# Side-chain swaps in an antibody Fv against an XRE family regulator

Our target was a bacterial XRE family transcriptional regulator: MSQRIKLPPLVSLVRLREGRGLDQRGLAAELGVSPGAVAQWERGYNLPGTDNLLALANLFGCSVDTVLGREPPTVSS

We started from this antibody Fv, numbered sequentially along each chain: VH: EVQLVESGGGLIQPGGSLRLSCAASGLILRVSSASWVRQAPGKGLEWVSVLFITGKTNYAGSVKGRFTISRDNSKNTLYLQMNSLRAEDTAVYYCARSFASAGMDVWGQGTTVTVSS VL: DIQMTQSPSSLSASVGDRVTITCRASQSSEFYVNWYQQKPGKAPKLLIYATDKLQSGVPSRFSGSGSGTDFTLTISSLQPEDFATYYCQQLSNSLRLTFGPGTKVDIK

Computed backbone of the complex, before any changes:
Amino acid sequence: MSQRIKLPPLVSLVRLREGRGLDQRGLAAELGVSPGAVAQWERGYNLPGTDNLLALANLFGCSVDTVLGREPPTVSS
Amino acid sequence: EVQLVESGGGLIQPGGSLRLSCAASGLILRVSSASWVRQAPGKGLEWVSVLFITGKTNYAGSVKGRFTISRDNSKNTLYLQMNSLRAEDTAVYYCARSFASAGMDVWGQGTTVTVSS
Amino acid sequence: DIQMTQSPSSLSASVGDRVTITCRASQSSEFYVNWYQQKPGKAPKLLIYATDKLQSGVPSRFSGSGSGTDFTLTISSLQPEDFATYYCQQLSNSLRLTFGPGTKVDIK
């Protein structure tokens, strides 16, 4: 296990976050993580842990699969 | 309308325990970061504890090990369990939440805790 | 831990004056500074979030600025309802919140 595989950028998270008017620092403050951690998730250098994924899904009112970009977001109201 | 209502304050002797409650309406605490903030008579604001939307918690050094923040999602209520109370814990205790902006945009009216022999 | 200071601790000003309040952190944080107004017997009210963004319902005479360790709240033309105590607040990189000690603004 010599190096991490870079993942595709998590474009779905960027879109969900921007749709709520949040920047990376604002999202980080809500989650209790560093802004750098959010940036790494969105750029594909790391994945959110399970607790962060569940919090994101709850915050955005969507599935974990939607946060990960595996399915499109449903219309929220 | 969005509202936070604190309760559970009172007069207690040093070494005693109290549990404060903060009932939320018009907002969902599960998707908000929430804090307890206190203000001693004639003094400034002092942050006490935070519960992030991930369930992570943090505490001011002066209360760590004595106070516990928690949330009951089914009741949409935030709690502060305060043990081993001291005279210097005497204050008005506010609950406050942040959403989307990391600023505390909703505050309760406060509940008063007096620790006195 | 970040320690926050505010300057001045108190001031007297007249209606129409430009008022500037500064907040200094003992070390920088990756997180924003927020500003709150508090009147006696009342809960604090958010004025400025994310260092320079105006909270909904707050008059445009309030503004915030700053970076690093130095932050400023400005009231461009003081009004009678602005006599209050003002607090800055920041989340540290260790995920602790800290308020400044407050600045009391009194009518002259």

Every structure and every effect on binding described here came from computation, with nothing measured at the bench.

## 1. Heavy-chain Phe52→Leu

We began with heavy-chain Phe52→Leu, in CDR-H2, which was predicted to weaken binding greatly. In the starting design, our reference until a mutant bettered it, the phenylalanine ring lay against target Leu31 and Gly32. With leucine, the antibody could not be placed reliably on the target. Leucine is hydrophobic too, so the size or flatness of the ring may have mattered.

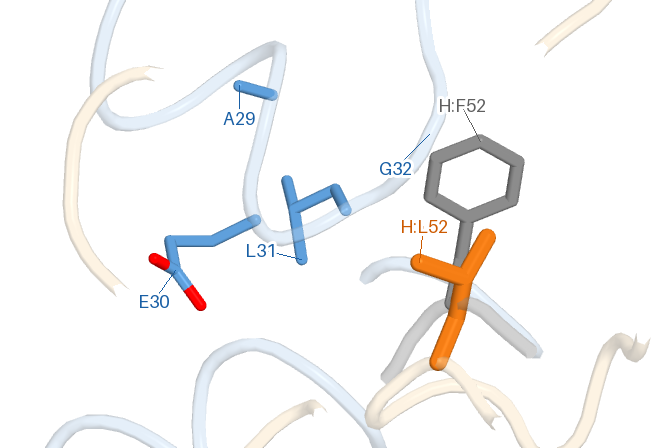
Heavy-chain Phe52→Leu, with the old side chain in gray, the new one in orange, and target Ala29, Glu30, Leu31 and Gly32 in blue. Dashes in these pictures mark polar contacts in a single prediction; the text goes by what most predictions agree on, which may be fewer bonds.

## 2. Heavy-chain Phe52→Ser

At the same position, heavy-chain Phe52→Ser gave a far poorer predicted binder than the reference. Again there was no trustworthy structure to inspect. Serine is small and polar, and presumably could not cover target Leu31 and Gly32 as the ring had.

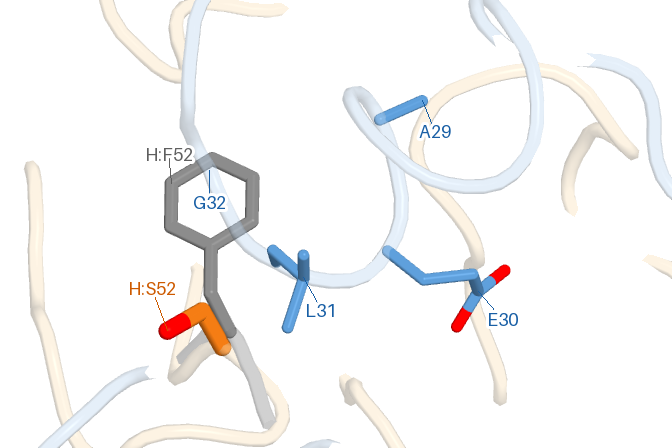
Heavy-chain Phe52→Ser, laid onto the reference pose beside target Ala29, Glu30, Leu31 and Gly32.

## 3. Heavy-chain Phe99→Gly

In CDR-H3, heavy-chain Phe99→Gly was expected to enhance affinity, and this mutant became the reference. Phe99 had hydrogen-bonded to target Glu30 through its backbone, whereas glycine only grazed that residue. The backbone of heavy-chain Ser33 also lost its bond to target Glu30, and heavy-chain Arg30 and Val31 stopped packing against target Asn58 and Leu59, respectively. These were all losses, so the contacts did not explain the gain.

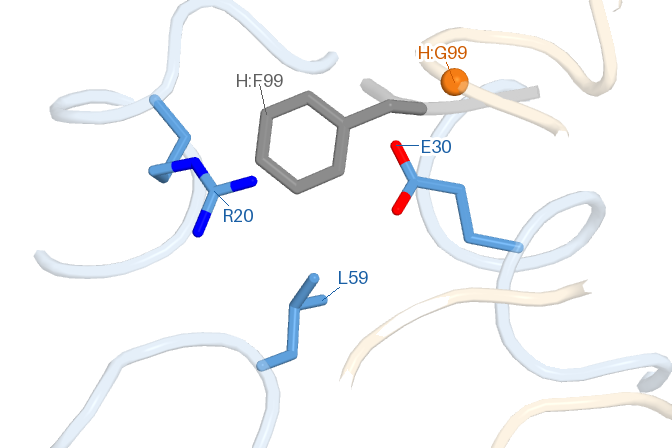
Heavy-chain Phe99→Gly, with target Arg20, Glu30 and Leu59.

## 4. Heavy-chain Thr54→Ile / light-chain Phe31→Pro

The pair heavy-chain Thr54→Ile / light-chain Phe31→Pro was predicted to destabilize the complex severely. In the reference, the CDR-H2 threonine hydrogen-bonded to the backbone of target Leu31 and touched Leu31 and Ala55, while the CDR-L1 phenylalanine covered target Ala28, Ala29 and Pro35. The mutant had no dependable binding geometry. Losing the hydroxyl, losing the ring or constraining a loop with proline could each have contributed.

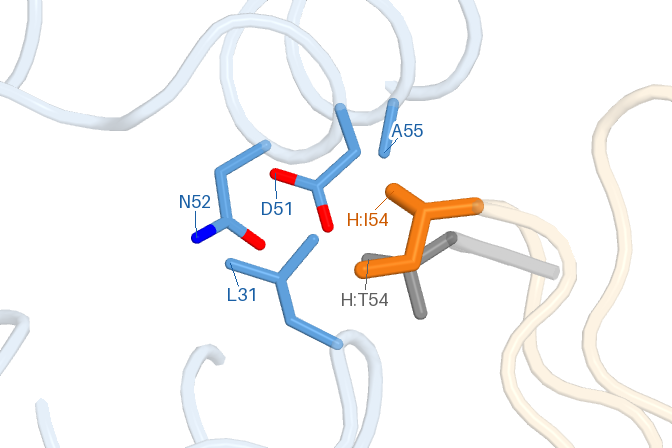
Heavy-chain Thr54→Ile, laid onto the reference pose near target Leu31, Asp51, Asn52 and Ala55.

## 5. Light-chain Phe31→Gln

With light-chain Phe31→Gln alone, the modelled interaction got much weaker. The new contacts could not be established, but the old ones offered a clue. Target Ala28, Ala29 and Pro35 formed a nonpolar patch, which probably suited a phenyl ring better than a flexible, polar amide.

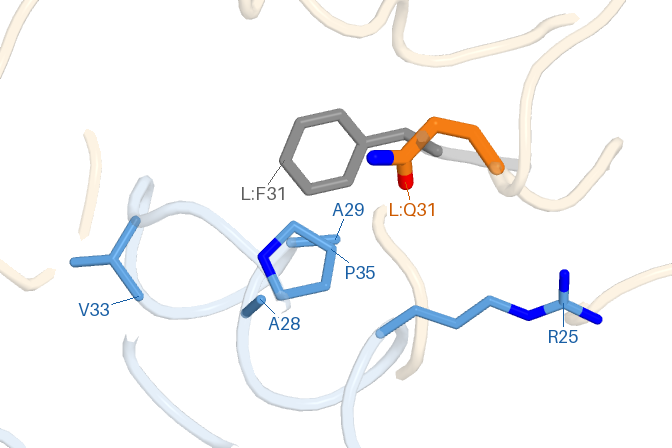
Light-chain Phe31→Gln, with target Arg25, Ala28, Ala29, Val33 and Pro35.

## 6. Light-chain Leu91→Pro

Over in CDR-L3, light-chain Leu91→Pro was expected to reduce affinity sharply. Leucine had rested on target Ala29, and with proline the arrangement of the complex became uncertain. Proline has less reach and restricts the backbone, so it may have lost the contact, reshaped the loop, or both.

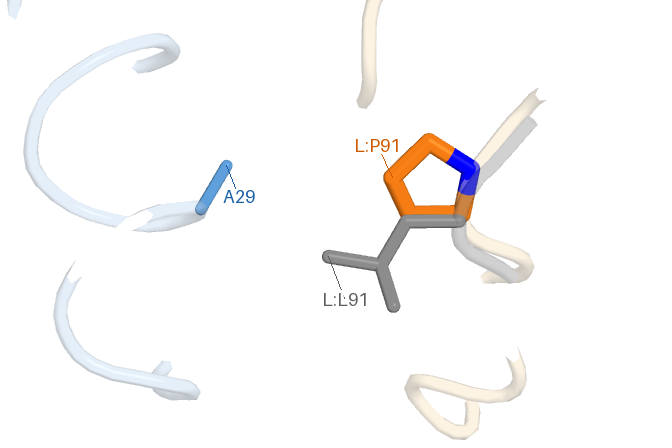
Light-chain Leu91→Pro beside target Ala29.

## 7. Heavy-chain Phe52→Gln / Lys56→Ser

The double mutant heavy-chain Phe52→Gln / Lys56→Ser was a poorer predicted binder. Glutamine merely brushed target Glu30, Leu31 and Gly32. Serine made no lasting contact, whereas lysine had hydrogen-bonded to the backbone of target Gly32.

Nearby, heavy-chain Thr54 traded its contacts with target Leu31 and Ala55 for Asp51, and heavy-chain Ala102 met target Ala29. Those additions apparently did not make up for the losses, though we could not divide the cost between the swaps.

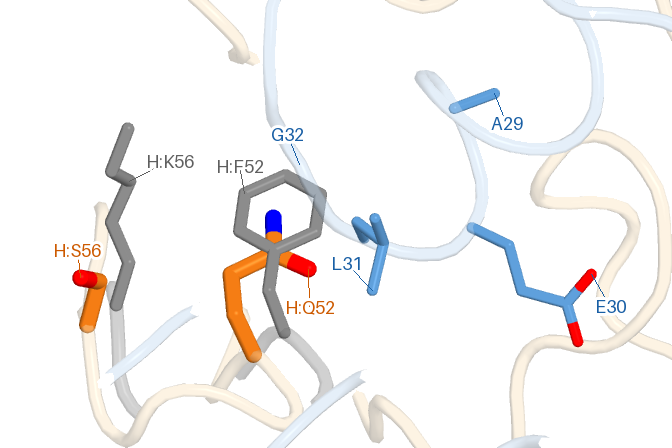
Heavy-chain Phe52→Gln / Lys56→Ser, with target Ala29, Glu30, Leu31 and Gly32.

## 8. Heavy-chain Phe52→Ile

Heavy-chain Phe52→Ile was predicted to weaken binding substantially, so the Gly99 design remained our reference. As with leucine, no convincing bound structure emerged. A branched aliphatic side chain seemed unable to replace the flat ring against target Leu31 and Gly32.

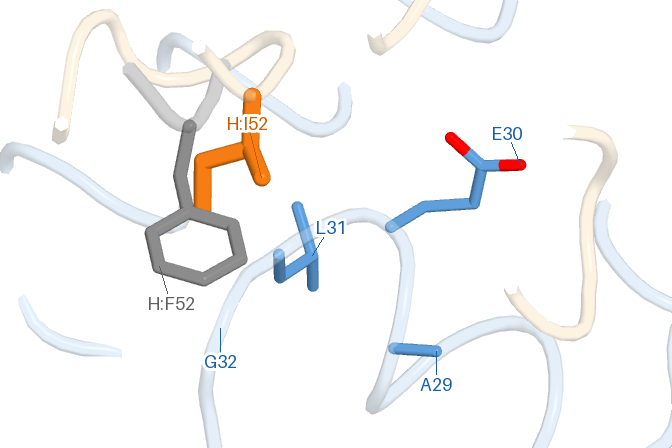
Heavy-chain Phe52→Ile beside target Ala29, Glu30, Leu31 and Gly32.

## 9. Heavy-chain Phe52→Trp

With heavy-chain Phe52→Trp, the modelled interaction got stronger, and tryptophan joined Gly99 in the reference. It preserved the packing against target Leu31 and Gly32. Around it, heavy-chain Lys56 exchanged its hydrogen bond to the target Gly32 backbone for a salt bridge with target Asp51. Heavy-chain Ile53 and Ala102 picked up target Asn58 and Ala29, respectively, while heavy-chain Thr54 let go of target Leu31.

Why might tryptophan have worked where leucine, isoleucine and serine had not? Glycine leaves the target backbone exposed, and a broad aromatic face plausibly lay well against it. The rearranged neighbors may also have helped.

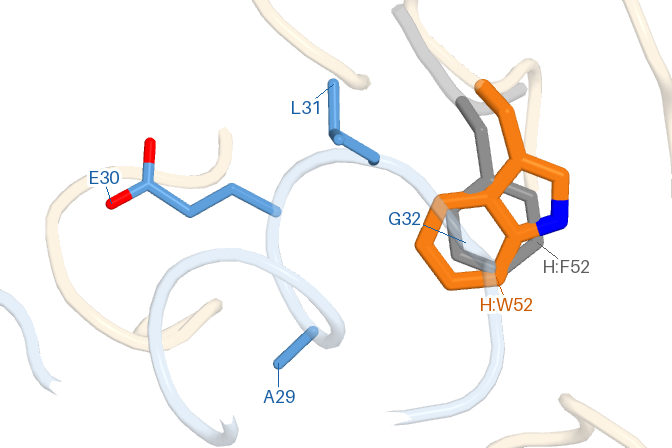
Heavy-chain Phe52→Trp, with target Ala29, Glu30, Leu31 and Gly32.

## 10. Light-chain Leu91→Ala

Light-chain Leu91→Ala produced a much poorer predicted binder than this new reference. Where the mutant sat on the target was unclear. Alanine lacks proline's backbone constraint, yet both fared badly here, which suggested that leucine's bulk was needed to reach target Ala29 or to support the loop.

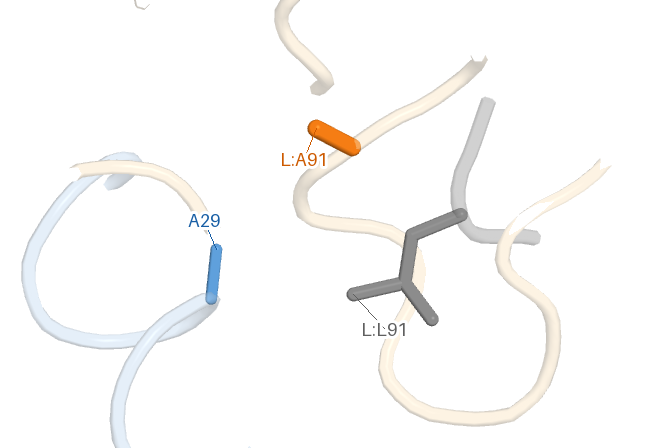
Light-chain Leu91→Ala beside target Ala29.

## 11. Light-chain Leu95→Gln

Further along CDR-L3, light-chain Leu95→Gln was predicted to destabilize the complex markedly. Glutamine still lay against target Gly32, as leucine had. However, heavy-chain Ile53 lost target Asn58, and the salt bridge between heavy-chain Lys56 and target Asp51 disappeared. The cost may have come from those indirect losses or from partly burying a polar amide.

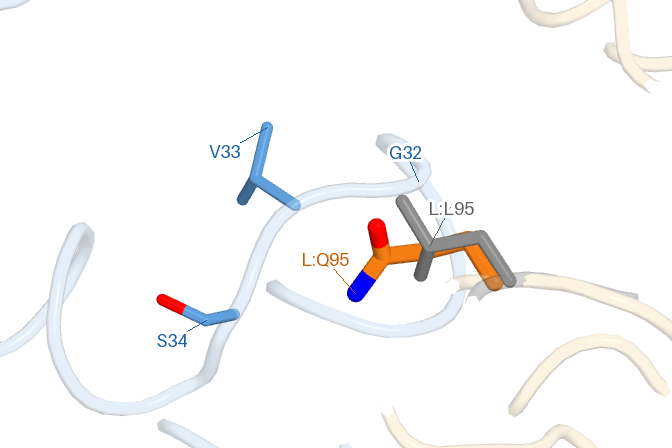
Light-chain Leu95→Gln, with target Gly32, Val33 and Ser34.

## 12. Heavy-chain Val31→Ser / light-chain Arg96→Thr

Together, heavy-chain Val31→Ser / light-chain Arg96→Thr were predicted to strengthen binding, and both were carried forward. In CDR-H1, valine had simply touched target Asn58, whereas serine hydrogen-bonded to its backbone. Heavy-chain Arg30 also regained its packing against that residue. Neither arginine nor threonine at light-chain position 96 held a steady contact with the target. The new hydrogen bond was a tempting explanation, but neither swap was tested alone, so the credit stayed with the pair.

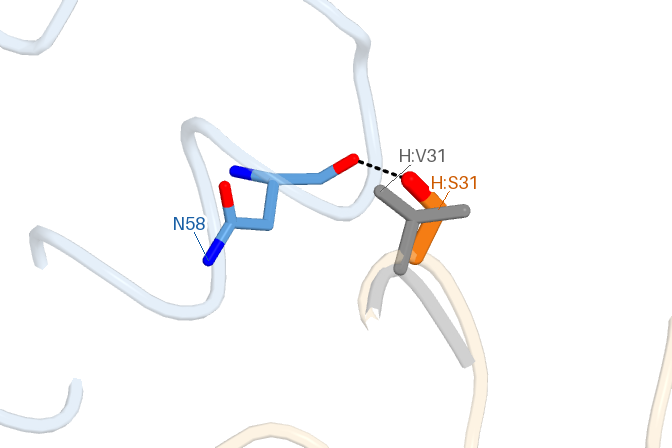
Heavy-chain Val31→Ser beside target Asn58.

## 13. Light-chain Tyr32→Lys

Back in CDR-L1, light-chain Tyr32→Lys was expected to reduce affinity greatly. Tyrosine had hydrogen-bonded to target Asp23 and leaned against Asp23 and Arg25. Lysine formed a salt bridge with target Asp23 but lost the packing. Hydrogen bonds from the antibody backbone went too, from light-chain Glu30 to target Arg25 and from heavy-chain Ser101 to target Glu30. A complementary charge was apparently no substitute for a ring that offered both surface and a hydroxyl.

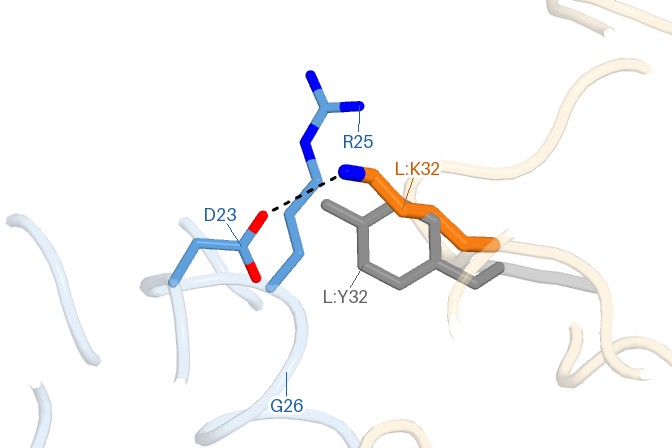
Light-chain Tyr32→Lys, with target Asp23, Arg25 and Gly26.

## 14. Light-chain Leu95→Phe

Light-chain Leu95→Phe gave a better predicted binder, which became the reference. Leucine had contacted target Gly32, and phenylalanine kept that contact while extending to Val33. The larger, flatter nonpolar surface probably covered this target loop more fully.

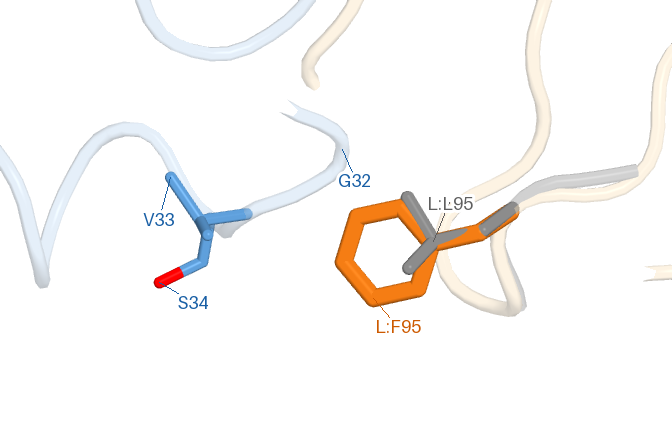
Light-chain Leu95→Phe, with target Gly32, Val33 and Ser34.

## 15. Light-chain Phe95→His

After light-chain Phe95→His, the modelled interaction got far weaker, so phenylalanine stayed. Histidine retained the packing against target Gly32 and Val33 and even added hydrogen bonds to their backbone. Meanwhile, target Asp51 lost both its contact with heavy-chain Thr54 and its salt bridge with heavy-chain Lys56. We had seen the same bridge vanish with glutamine, so polar residues here may have shifted the fit at the expense of CDR-H2.

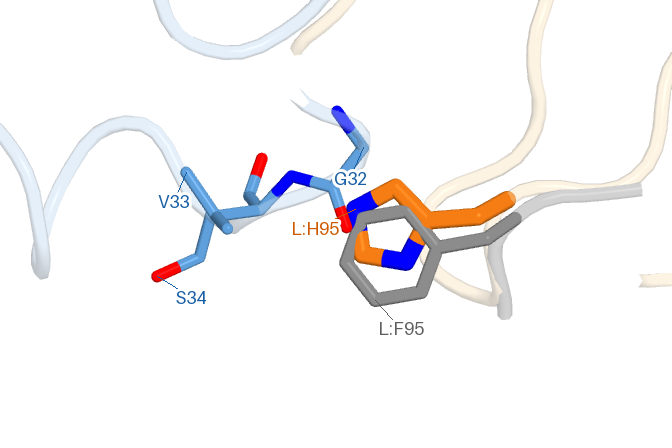
Light-chain Phe95→His beside target Gly32, Val33 and Ser34.

## The resulting design and what this target wants

The best design was mutant 14, a far better predicted binder than the start. It carried heavy-chain Val31→Ser / Phe52→Trp / Phe99→Gly and light-chain Leu95→Phe / Arg96→Thr, and its interface was modelled with confidence.

Its sequence was: VH: EVQLVESGGGLIQPGGSLRLSCAASGLILRSSSASWVRQAPGKGLEWVSVLWITGKTNYAGSVKGRFTISRDNSKNTLYLQMNSLRAEDTAVYYCARSGASAGMDVWGQGTTVTVSS VL: DIQMTQSPSSLSASVGDRVTITCRASQSSEFYVNWYQQKPGKAPKLLIYATDKLQSGVPSRFSGSGSGTDFTLTISSLQPEDFATYYCQQLSNSFTLTFGPGTKVDIK

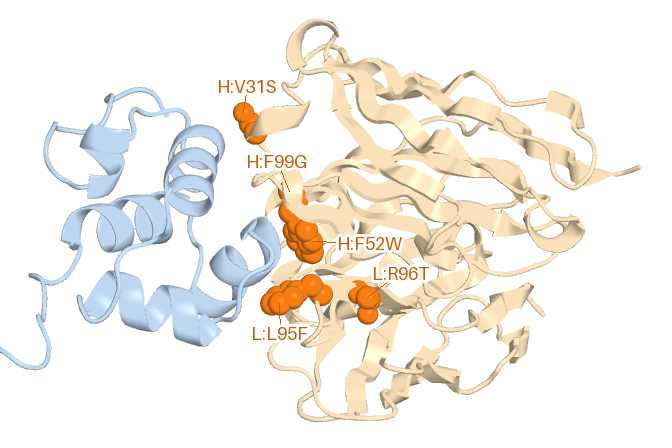
The whole final complex, with the target in pale blue, the antibody in pale orange, and side chains that differ from the start as orange spheres.

So what should we take away? Above all, the predictions favored aromatic faces around target Gly32, with tryptophan at heavy-chain 52 covering target Glu30 through Gly32, and phenylalanine at light-chain 95 covering Gly32 and Val33. They also favored keeping light-chain Phe31 on the nonpolar patch of target Ala28, Ala29 and Pro35, light-chain Leu91 on target Ala29, and light-chain Tyr32 against target Asp23 and Arg25.

The favored design also had heavy-chain Arg30 and Ser31 hydrogen-bonded to target Asn58, heavy-chain Lys56 paired with target Asp51, and heavy-chain Ile53 against target Ala55 and Leu59, although none of these was tested in isolation. Glycine was preferred to phenylalanine at heavy-chain 99, for unclear reasons.

The predictions argued against aliphatic or small polar residues at heavy-chain 52 and, in the light chain, against giving up the rings at 31 and 32, shortening Leu91, or putting a polar residue at 95. A new salt bridge or hydrogen bond did not ensure better predicted binding when other contacts were lost along with it.